Researcher: The target is a transcription regulator AsnC/Lrp ligand binding domain-containing protein from the TACK group.

Target sequence: MSWLVKACVLIKAVPTKMDNILRYLQGLPQVRKAYFVYGRFDIACFIEAGSPSEVAELTAKINSVEGVRSTETLMEA

Starting antibody Fv, numbered sequentially along each chain: VH: EVQLVESGGGLVKPGGSLRLSCAASGFDFSDYFMSWVRQTPEKRLEWVATIDDDGSDTYFPDSVQGRFTISRDNAKNSLYLQMNSLRAEDTAVYYCARSSNSIHNWGIHSWGQGTTVTVSS VL: DIVMTQTPLSLSVTPGQPASISCKSSQSLVDDGGLTSLNWYLQKPGQSPQLLIYLVSDRFSGVPDRFSGSGSGTDFTLKISRVEAEDVGVYYCLQGTYLPPTFGGGTKVEIK

The two are predicted to dock like this:
């Protein structure tokens, strides 16, 4: 069984802050990939972390970034 | 676990060439930017090169620009550094690194074991 | 290029005592979006460097909470609240906000 917990964090963002948010995400050690998307969300962020609690901590940090309006986290089973 | 194992270091005369390899495992190699970082005998750390996830963009400091080439083979999970026109100041331990997927928020997240390159007459 | 200056160059600490390492940059490390990419690494004797702190203050997975980072602009600090024998080695800061990324010169931490 893998030590890594995988999740997708879906982000709604202020349009003028989308590039800054993506740059922040792409520098994070836990982030495998992050992209702009279309639809209800603006950014999809795929993470791998050592525990469910690390996913929660990272999500909370992402929610506090300037221009992040909301997030929804989808855990991989 | 992320594992990065370098090879290809050795002794080479000034003006010579050397090719370093890095075997990667424990992660989806094709999803990540990869980098080379070197540590001089004085223990200074220096960024050497970065290549993006599909190999389309490469980045170098002025000190090695035009002499070094970075490449990757995603089918083989391998990273390479071709070093030409070697100079004494290129003597260092060369680390393969899994780095940020951005050159504008760059950091090293995983380091290899290092391979030693000595450039000496 | 942005010069990263670390002080002290070396530090001898009694086990269990705190340690503090300074890293100063020749220019502000804050980009146009408010992002600061300042990392700390530890290289233990005979080993490769390992990531301790990223984005000024975030601990990497598995790093004990006795390590903390702080700072802004040009002035950054790594603190170890209680130095243990396993903390011996050379500590480096790295700025990754601007090309080329540049490292500090290192701070050697030893046990008295």
């Amino acid at each position: 069984m893998s030590w890594l917990v995988k999740a997708c964090v879906l982000i709604k963002a202020v349009p003028t802050k989308m590039d800054n948010i993506l740059r922040y995400l792409q520098g994070l050690p836990q982030v495998r990939k992050a992209y702009f998307v279309y639809g209800r969300f603006d950014i999809a962020c795929f993470i791998e972390a050592g525990s469910p609690s690390e996913v929660a901590e990272l999500t909370a940090k992402i929610n506090s970034v300037e221009g992040v309006r909301s997030t929804e986290t989808l855990m991989e089973a | 676990e992320v594992q990065l194992v370098e090879s290809g270091g050795g002794l080479v005369k000034p003006g010579g060439s050397l090719r370093l390899s890095c075997a990667a495992s424990g992660f989806d190699f094709s999803d990540y930017f990869m980098s080379w970082v070197r540590q001089t005998p004085e223990k200074r750390l220096e960024w050497v090169a970065t290549i993006d996830d599909d190999g389309s963009d490469t980045y170098f400091p002025d000190s090695v620009q035009g002499r070094f080439t970075i490449s990757r083979d995603n089918a083989k999970n391998s990273l390479y550094l071709q070093m030409n026109s070697l100079r004494a100041e290129d003597t260092a331990v060369y680390y393969c690194a899994r780095s940020s997927n951005s050159i504008h928020n760059w950091g090293i997240h995983s380091w290899g074991q290092g391979t030693t390159v000595t450039v000496s007459s | 290029d942005i010069v990263m200056t670390q002080t002290p160059l070396s530090l001898s600490v009694t086990p269990g005592q705190p340690a503090s390492i300074s890293c100063k940059s020749s220019q502000s490390l804050v980009d146009d979006g408010g992002l600061t990419s300042l990392n700390w690494y530890l290289q233990k004797p005979g080993q490769s460097p390992q990531l301790l702190i990223y984005l000024v203050s975030d601990r990497f997975s598995g790093v004990p909470d006795r390590f903390s980072g702080s700072g802004s602009g040009t002035d950054f600090t790594l603190k170890i609240s209680r130095v243990e024998a396993e903390d011996v080695g050379v500590y480096y800061c790295l700025q990754g906000t601007y090309l080329p990324p540049t490292f500090g010169g290192g701070t050697k931490v030893e046990i008295k």

Modeller: All structures and binding effects here, however plausible, are computed rather than measured.

Researcher: The first candidate is L:L35S, in CDR-L1. L:Leu35 rests against the target's Arg23 and Tyr24. What happens with serine?

Modeller: It comes out far behind in the prediction. No reliable binding geometry emerges, so I can only infer that serine is too small and polar to replace leucine's packing.

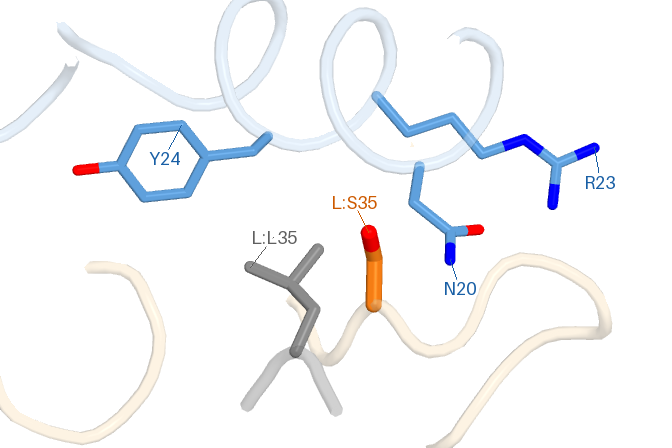
L:L35S beside Asn20, Arg23 and Tyr24, with the old side chain gray, the new one orange and target residues blue. Only one of the repeated predictions is pictured each time, with dashes for its possible hydrogen bonds; the description keeps to bonds found in a majority of the models.

Researcher: What about H:F33W, in CDR-H1? H:Phe33 makes no consistent contact with the target.

Modeller: It is expected to enhance affinity and becomes the parent for the next candidate. Tryptophan makes no consistent contact either, so the interface doesn't explain the gain.

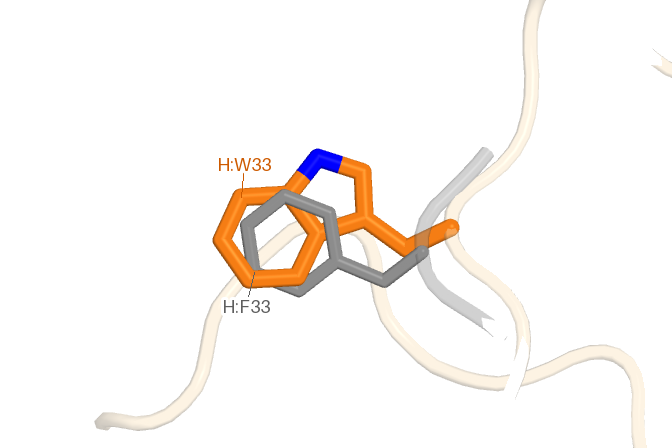
H:F33W, with no target residue close enough to draw.

Researcher: Next is H:N105Y, in CDR-H3. H:Asn105 hydrogen-bonds to the target backbone at Arg23 and Tyr24, and touches Gly27.

Modeller: That comes out behind in the prediction. Tyrosine lies against Arg23 and Tyr24 without those bonds, while H:His109 loses its bond to Gly27. A compact amide probably suits this helix backbone better than a ring.

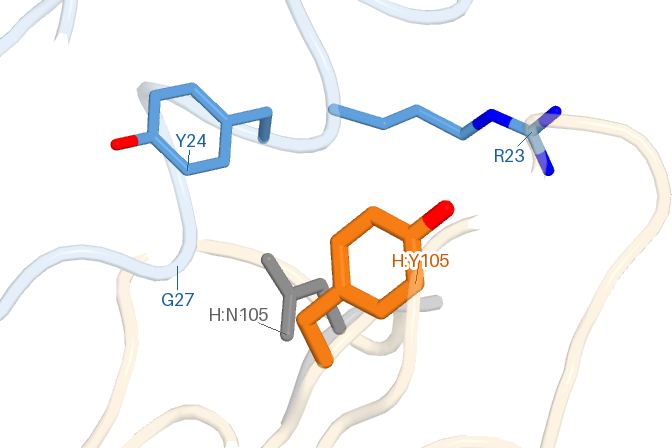
H:N105Y near target Arg23, Tyr24 and Gly27.

Researcher: And H:H109A? H:His109 hydrogen-bonds to the backbone of target Gly27 and leans on Pro29.

Modeller: The substitution is expected to reduce affinity. Alanine still touches Pro29, now joined by L:Leu51, but the hydrogen bond disappears. Losing either that bond or the ring's bulk could be responsible.

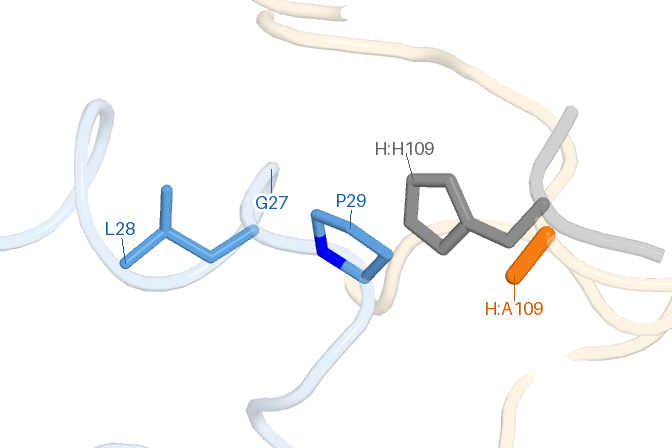
H:H109A near target Gly27, Leu28 and Pro29.

Researcher: H:Ser30 only grazes target Lys33. How does H:S30F fare?

Modeller: It finishes about level in the prediction, so the parent stays. Phenylalanine finds no lasting partner, and L:Tyr54 slips off target Leu28. The added ring seems to have nothing to cover.

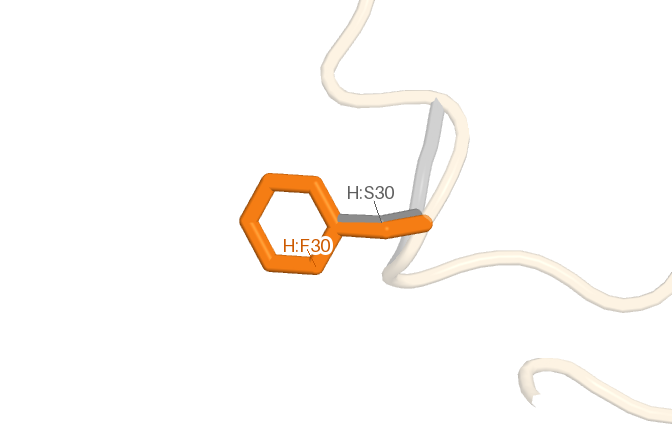
H:S30F, with no target residue within drawing range.

Researcher: In CDR-L2, L:Asp58 forms a salt bridge with target Lys61. What does L:D58G do?

Modeller: Affinity is expected to fall. Glycine scarcely reaches Lys61, and although some light-chain contacts appear elsewhere, CDR-H3 loses backbone bonds to Tyr24 and Gly27. The charge pair may help hold the whole Fv in position.

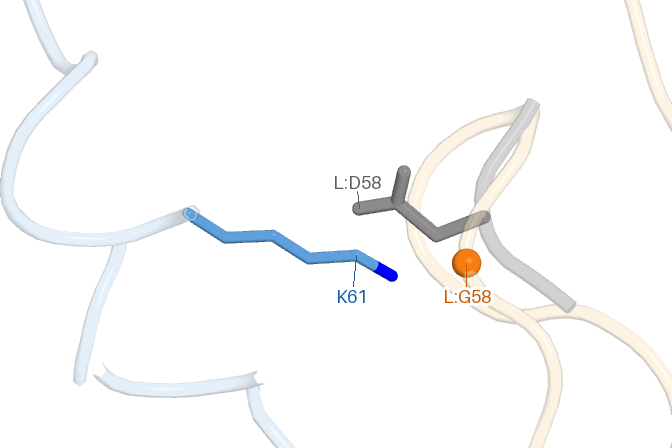
L:D58G beside target Lys61.

Researcher: Then H:N101Q. H:Asn101 bonds backbone to backbone with target Gln26, and also to the backbone of Arg32.

Modeller: This candidate comes out ahead in the prediction and is the new parent. Glutamine keeps those bonds and also nestles against Gln26. Its extra methylene probably improves the fit while preserving the neutral amide.

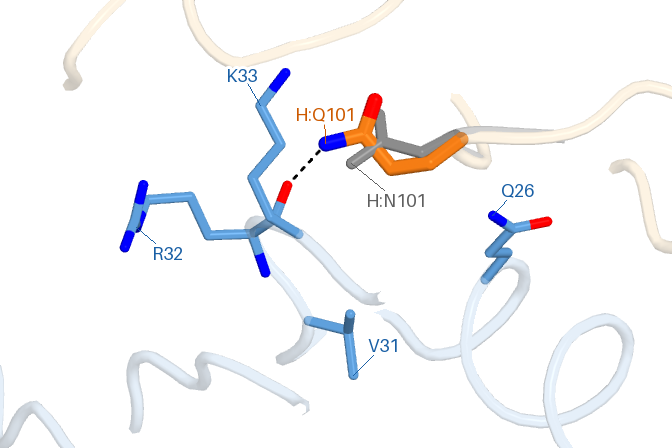
H:N101Q among target Gln26, Val31, Arg32 and Lys33.

Researcher: Its neighbour H:Ser102 sits against target Gln26. What about H:S102N?

Modeller: Predicted affinity is essentially unchanged, and serine stays. Asparagine hydrogen-bonds to Gln26 and touches Arg23, but H:Gln101, H:His104 and H:Asn105 each give up some packing. The gains and losses appear to cancel.

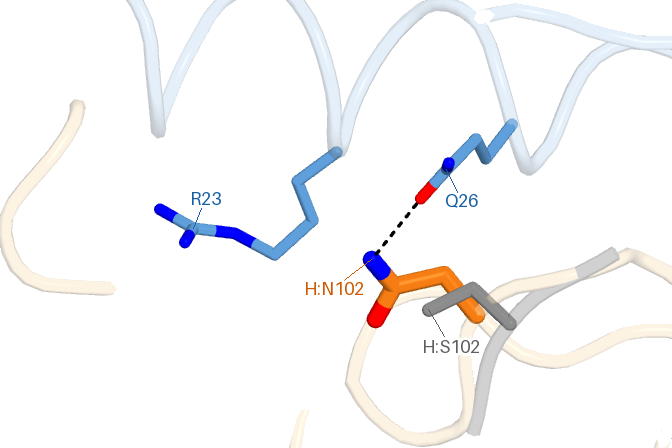
H:S102N near target Arg23 and Gln26.

Researcher: L:Gly33 just brushes target Asn20 and Arg23. How does L:G33S compare?

Modeller: It is expected to reduce affinity sharply. Serine presses on Asn20, and H:Asn105 loses its bond to Tyr24. Those changes seem modest for such a drop; the loop may need glycine's small size or unusual backbone angles.

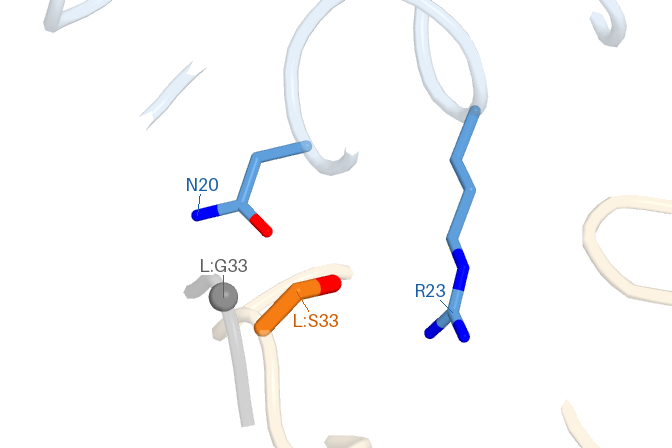
L:G33S near target Asn20 and Arg23.

Researcher: Now H:H109W, replacing the histidine that bonds to target Gly27 and touches Pro29.

Modeller: The prediction puts it roughly even with the parent, which is retained. Tryptophan spreads across Gly27, Leu28 and Pro29 without the hydrogen bond. Unlike alanine, it apparently offers enough surface to compensate.

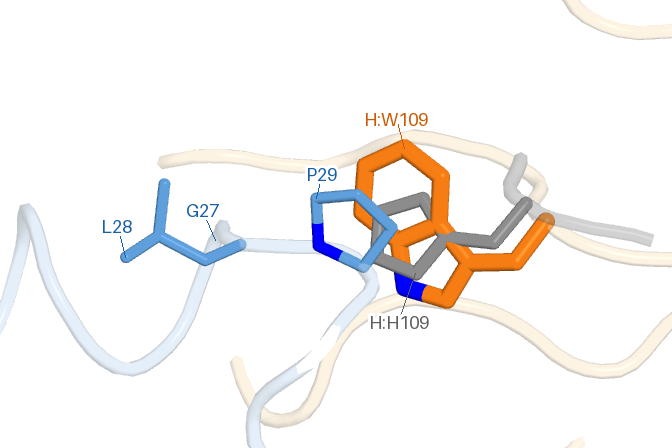
H:H109W beside target Gly27, Leu28 and Pro29.

Researcher: The next candidate combines H:D31Y, L:D31Q and L:G33L. H:Asp31 pairs with target Arg32 and touches Lys33, L:Asp31 pairs with Arg23, and L:Gly33 skims Asn20 and Arg23.

Modeller: Together they come out far behind in the prediction. Both salt bridges go: H:Tyr31 merely rests on Arg32, and L:Gln31 hydrogen-bonds to Arg23. L:Leu33 meets Asp19, Asn20 and Arg23. Lost charge pairing and the replaced glycine are both plausible causes, but their shares can't be separated.

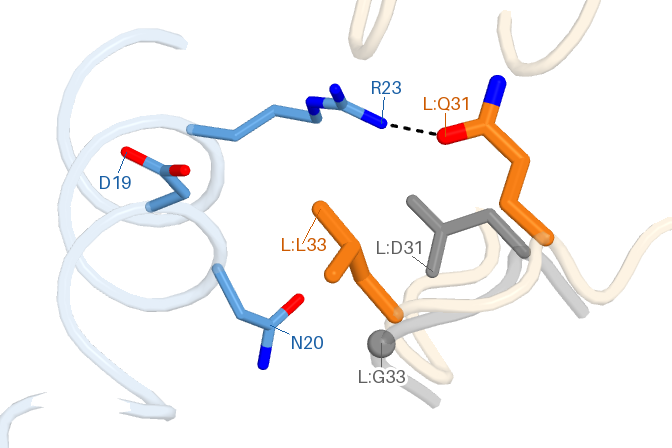
L:G33L and L:D31Q near target Asp19, Asn20 and Arg23.

Researcher: What about H:Q101K? H:Gln101 lies against target Gln26 and bonds to the backbone there and at Arg32.

Modeller: Lysine is expected to reduce affinity. It keeps those interactions and reaches along Arg32 and Lys33, but H:Asp53 loses its salt bridge to Lys33, and H:Asp31 its contact with that residue. A positive charge probably sits poorly beside these basic side chains.

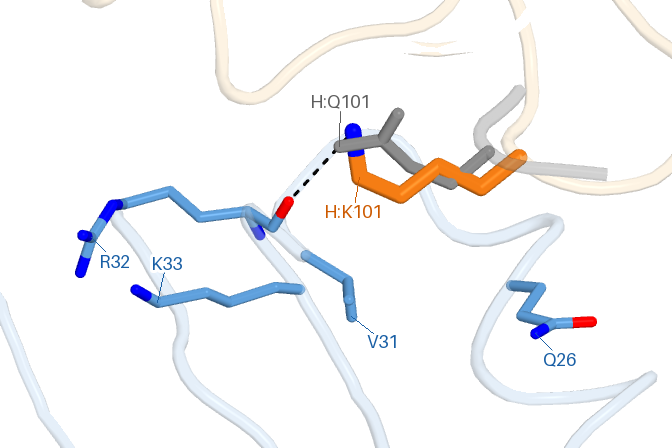
H:Q101K among target Gln26, Val31, Arg32 and Lys33.

Researcher: L:Leu55 contacts target Tyr24. How does L:L55Y do?

Modeller: It is neither ahead nor behind in the prediction, so leucine remains. Tyrosine bonds to the Tyr24 backbone and covers Tyr24, Gly27 and Leu28, while H:Asn105 loses its hold on Tyr24 and Gly27. It seems largely to take over existing contacts.

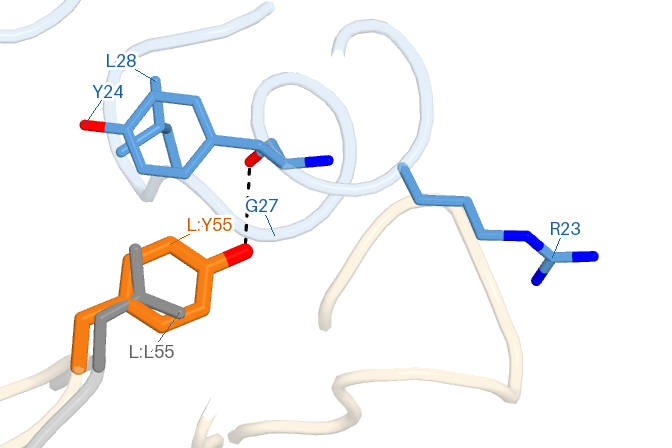
L:L55Y near target Arg23, Tyr24, Gly27 and Leu28.

Researcher: Next come H:Q101K, H:H109W and L:L35F together. In the parent, H:Gln101 engages target Gln26 and Arg32, H:His109 engages Gly27 and Pro29, and L:Leu35 touches Arg23 and Tyr24.

Modeller: A large loss of affinity is expected. H:Lys101 again lies along Arg32, with the Lys33 salt bridge gone, and H:Trp109 covers Gly27 through Pro29. L:Phe35 touches Asn20 and Tyr24 but not Arg23. Lysine alone does less harm and tryptophan alone is neutral, so phenylalanine may add to the cost, though it isn't isolated.

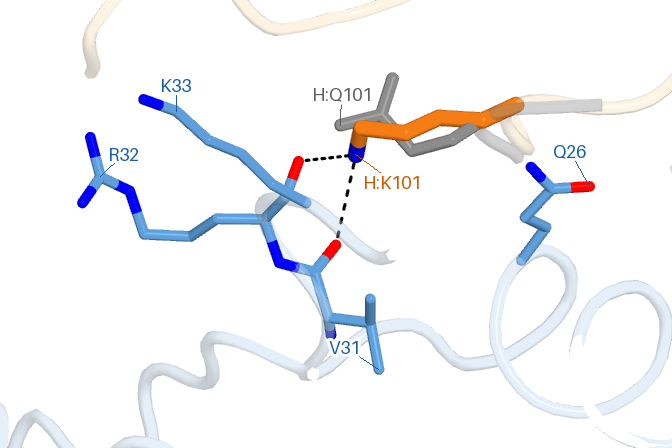
H:Q101K in the combined candidate, near target Gln26, Val31, Arg32 and Lys33.

Researcher: And L:L35Y by itself, again replacing the leucine against target Arg23 and Tyr24?

Modeller: In the prediction it falls far behind. Like phenylalanine, tyrosine trades Arg23 for Asn20, and H:Asn105 loses its bond to Tyr24. Taken with serine, this suggests a site that suits leucine's particular size and branched shape.

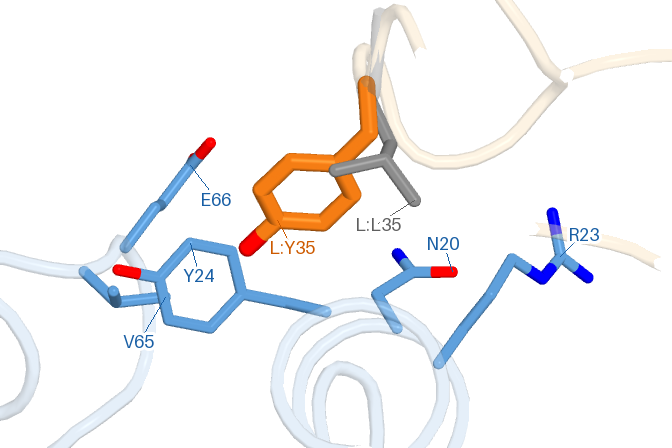
L:L35Y near target Asn20, Arg23, Tyr24, Val65 and Glu66.

Researcher: Consider H:D28A, H:Y32I and H:S102N together. H:Asp28 sits near the target's similarly charged Glu48. H:Tyr32 lies on Arg32 and hydrogen-bonds to Glu48, and H:Ser102 touches Gln26.

Modeller: The combination is expected to enhance affinity and becomes the parent. H:Ala28 only skims Arg32, H:Ile32 keeps the packing there, and H:Asn102 bonds to Gln26 and touches Arg23. H:Gln101 gains a bond to the Val31 backbone, while H:Asn105 loses its bond to Tyr24. Relieving repulsion with Glu48 may help, but no substitution can take sole credit; H:S102N alone is neutral.

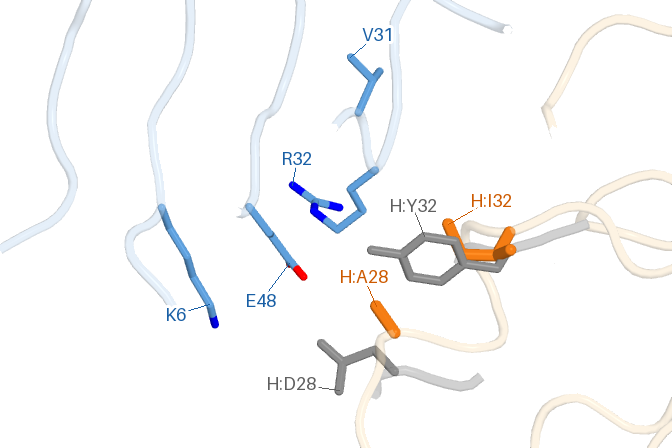
H:Y32I and H:D28A near target Lys6, Val31, Arg32 and Glu48.

Researcher: What does H:H109F do? The histidine still bonds to target Gly27 and rests on Pro29.

Modeller: Expected affinity hardly moves, so histidine stays. Phenylalanine lies against Leu28 and Pro29 without the Gly27 bond, and L:Tyr54 loses its bond to Gln30. As with tryptophan, ring packing seems to make up the difference.

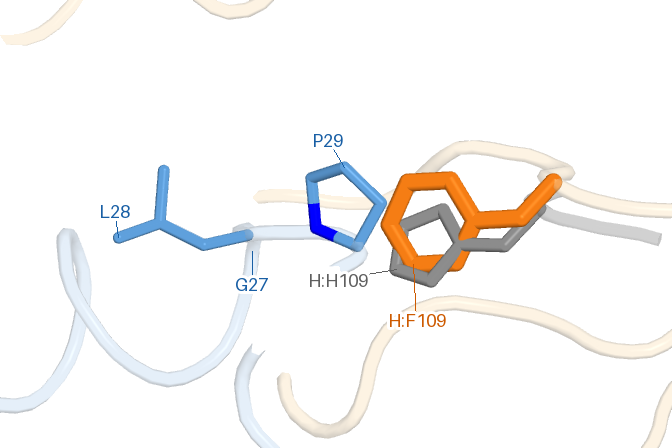
H:H109F beside target Gly27, Leu28 and Pro29.

Researcher: Which design is best overall?

Modeller: The one carrying H:D28A, H:Y32I, H:F33W, H:N101Q and H:S102N. It comes out far ahead of the start in the prediction, with a confidently modelled interface.

Its sequence: VH: EVQLVESGGGLVKPGGSLRLSCAASGFAFSDIWMSWVRQTPEKRLEWVATIDDDGSDTYFPDSVQGRFTISRDNAKNSLYLQMNSLRAEDTAVYYCARSSQNIHNWGIHSWGQGTTVTVSS VL: DIVMTQTPLSLSVTPGQPASISCKSSQSLVDDGGLTSLNWYLQKPGQSPQLLIYLVSDRFSGVPDRFSGSGSGTDFTLKISRVEAEDVGVYYCLQGTYLPPTFGGGTKVEIK

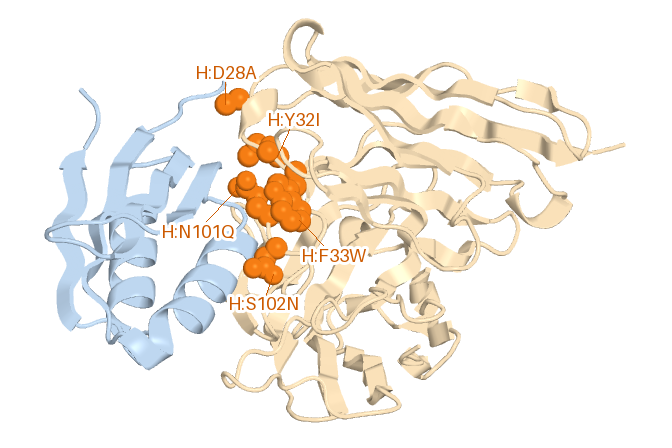
The final complex, with the target pale blue, the binder pale orange and side chains that differ from the start as orange spheres.

Researcher: So what does this target want from a binder?

Modeller: The predictions favor acidic partners for its basic residues: L:Asp31 and L:Asp32 for Arg23, H:Asp31 for Arg32, and L:Asp58 for Lys61, though only the last is tested alone. They favor neutral amides at H:Gln101 and H:Asn105, bonding to the target backbone around Arg23, Gln26 and Arg32.

For packing, they favor L:Leu35 against Arg23 and Tyr24, and a ring at H:109 over Pro29, which L:Tyr54 and L:Phe60 also cover. Glycine is preferred at L:33, and tryptophan at H:33 despite its lack of consistent target contact.

They argue against serine or aromatics at L:35, a side chain at L:33, tyrosine at H:105, alanine at H:109, positive charge beside Arg32 and Lys33, and possibly an acid near Glu48. Extra contacts bring little predicted benefit when they displace those already there.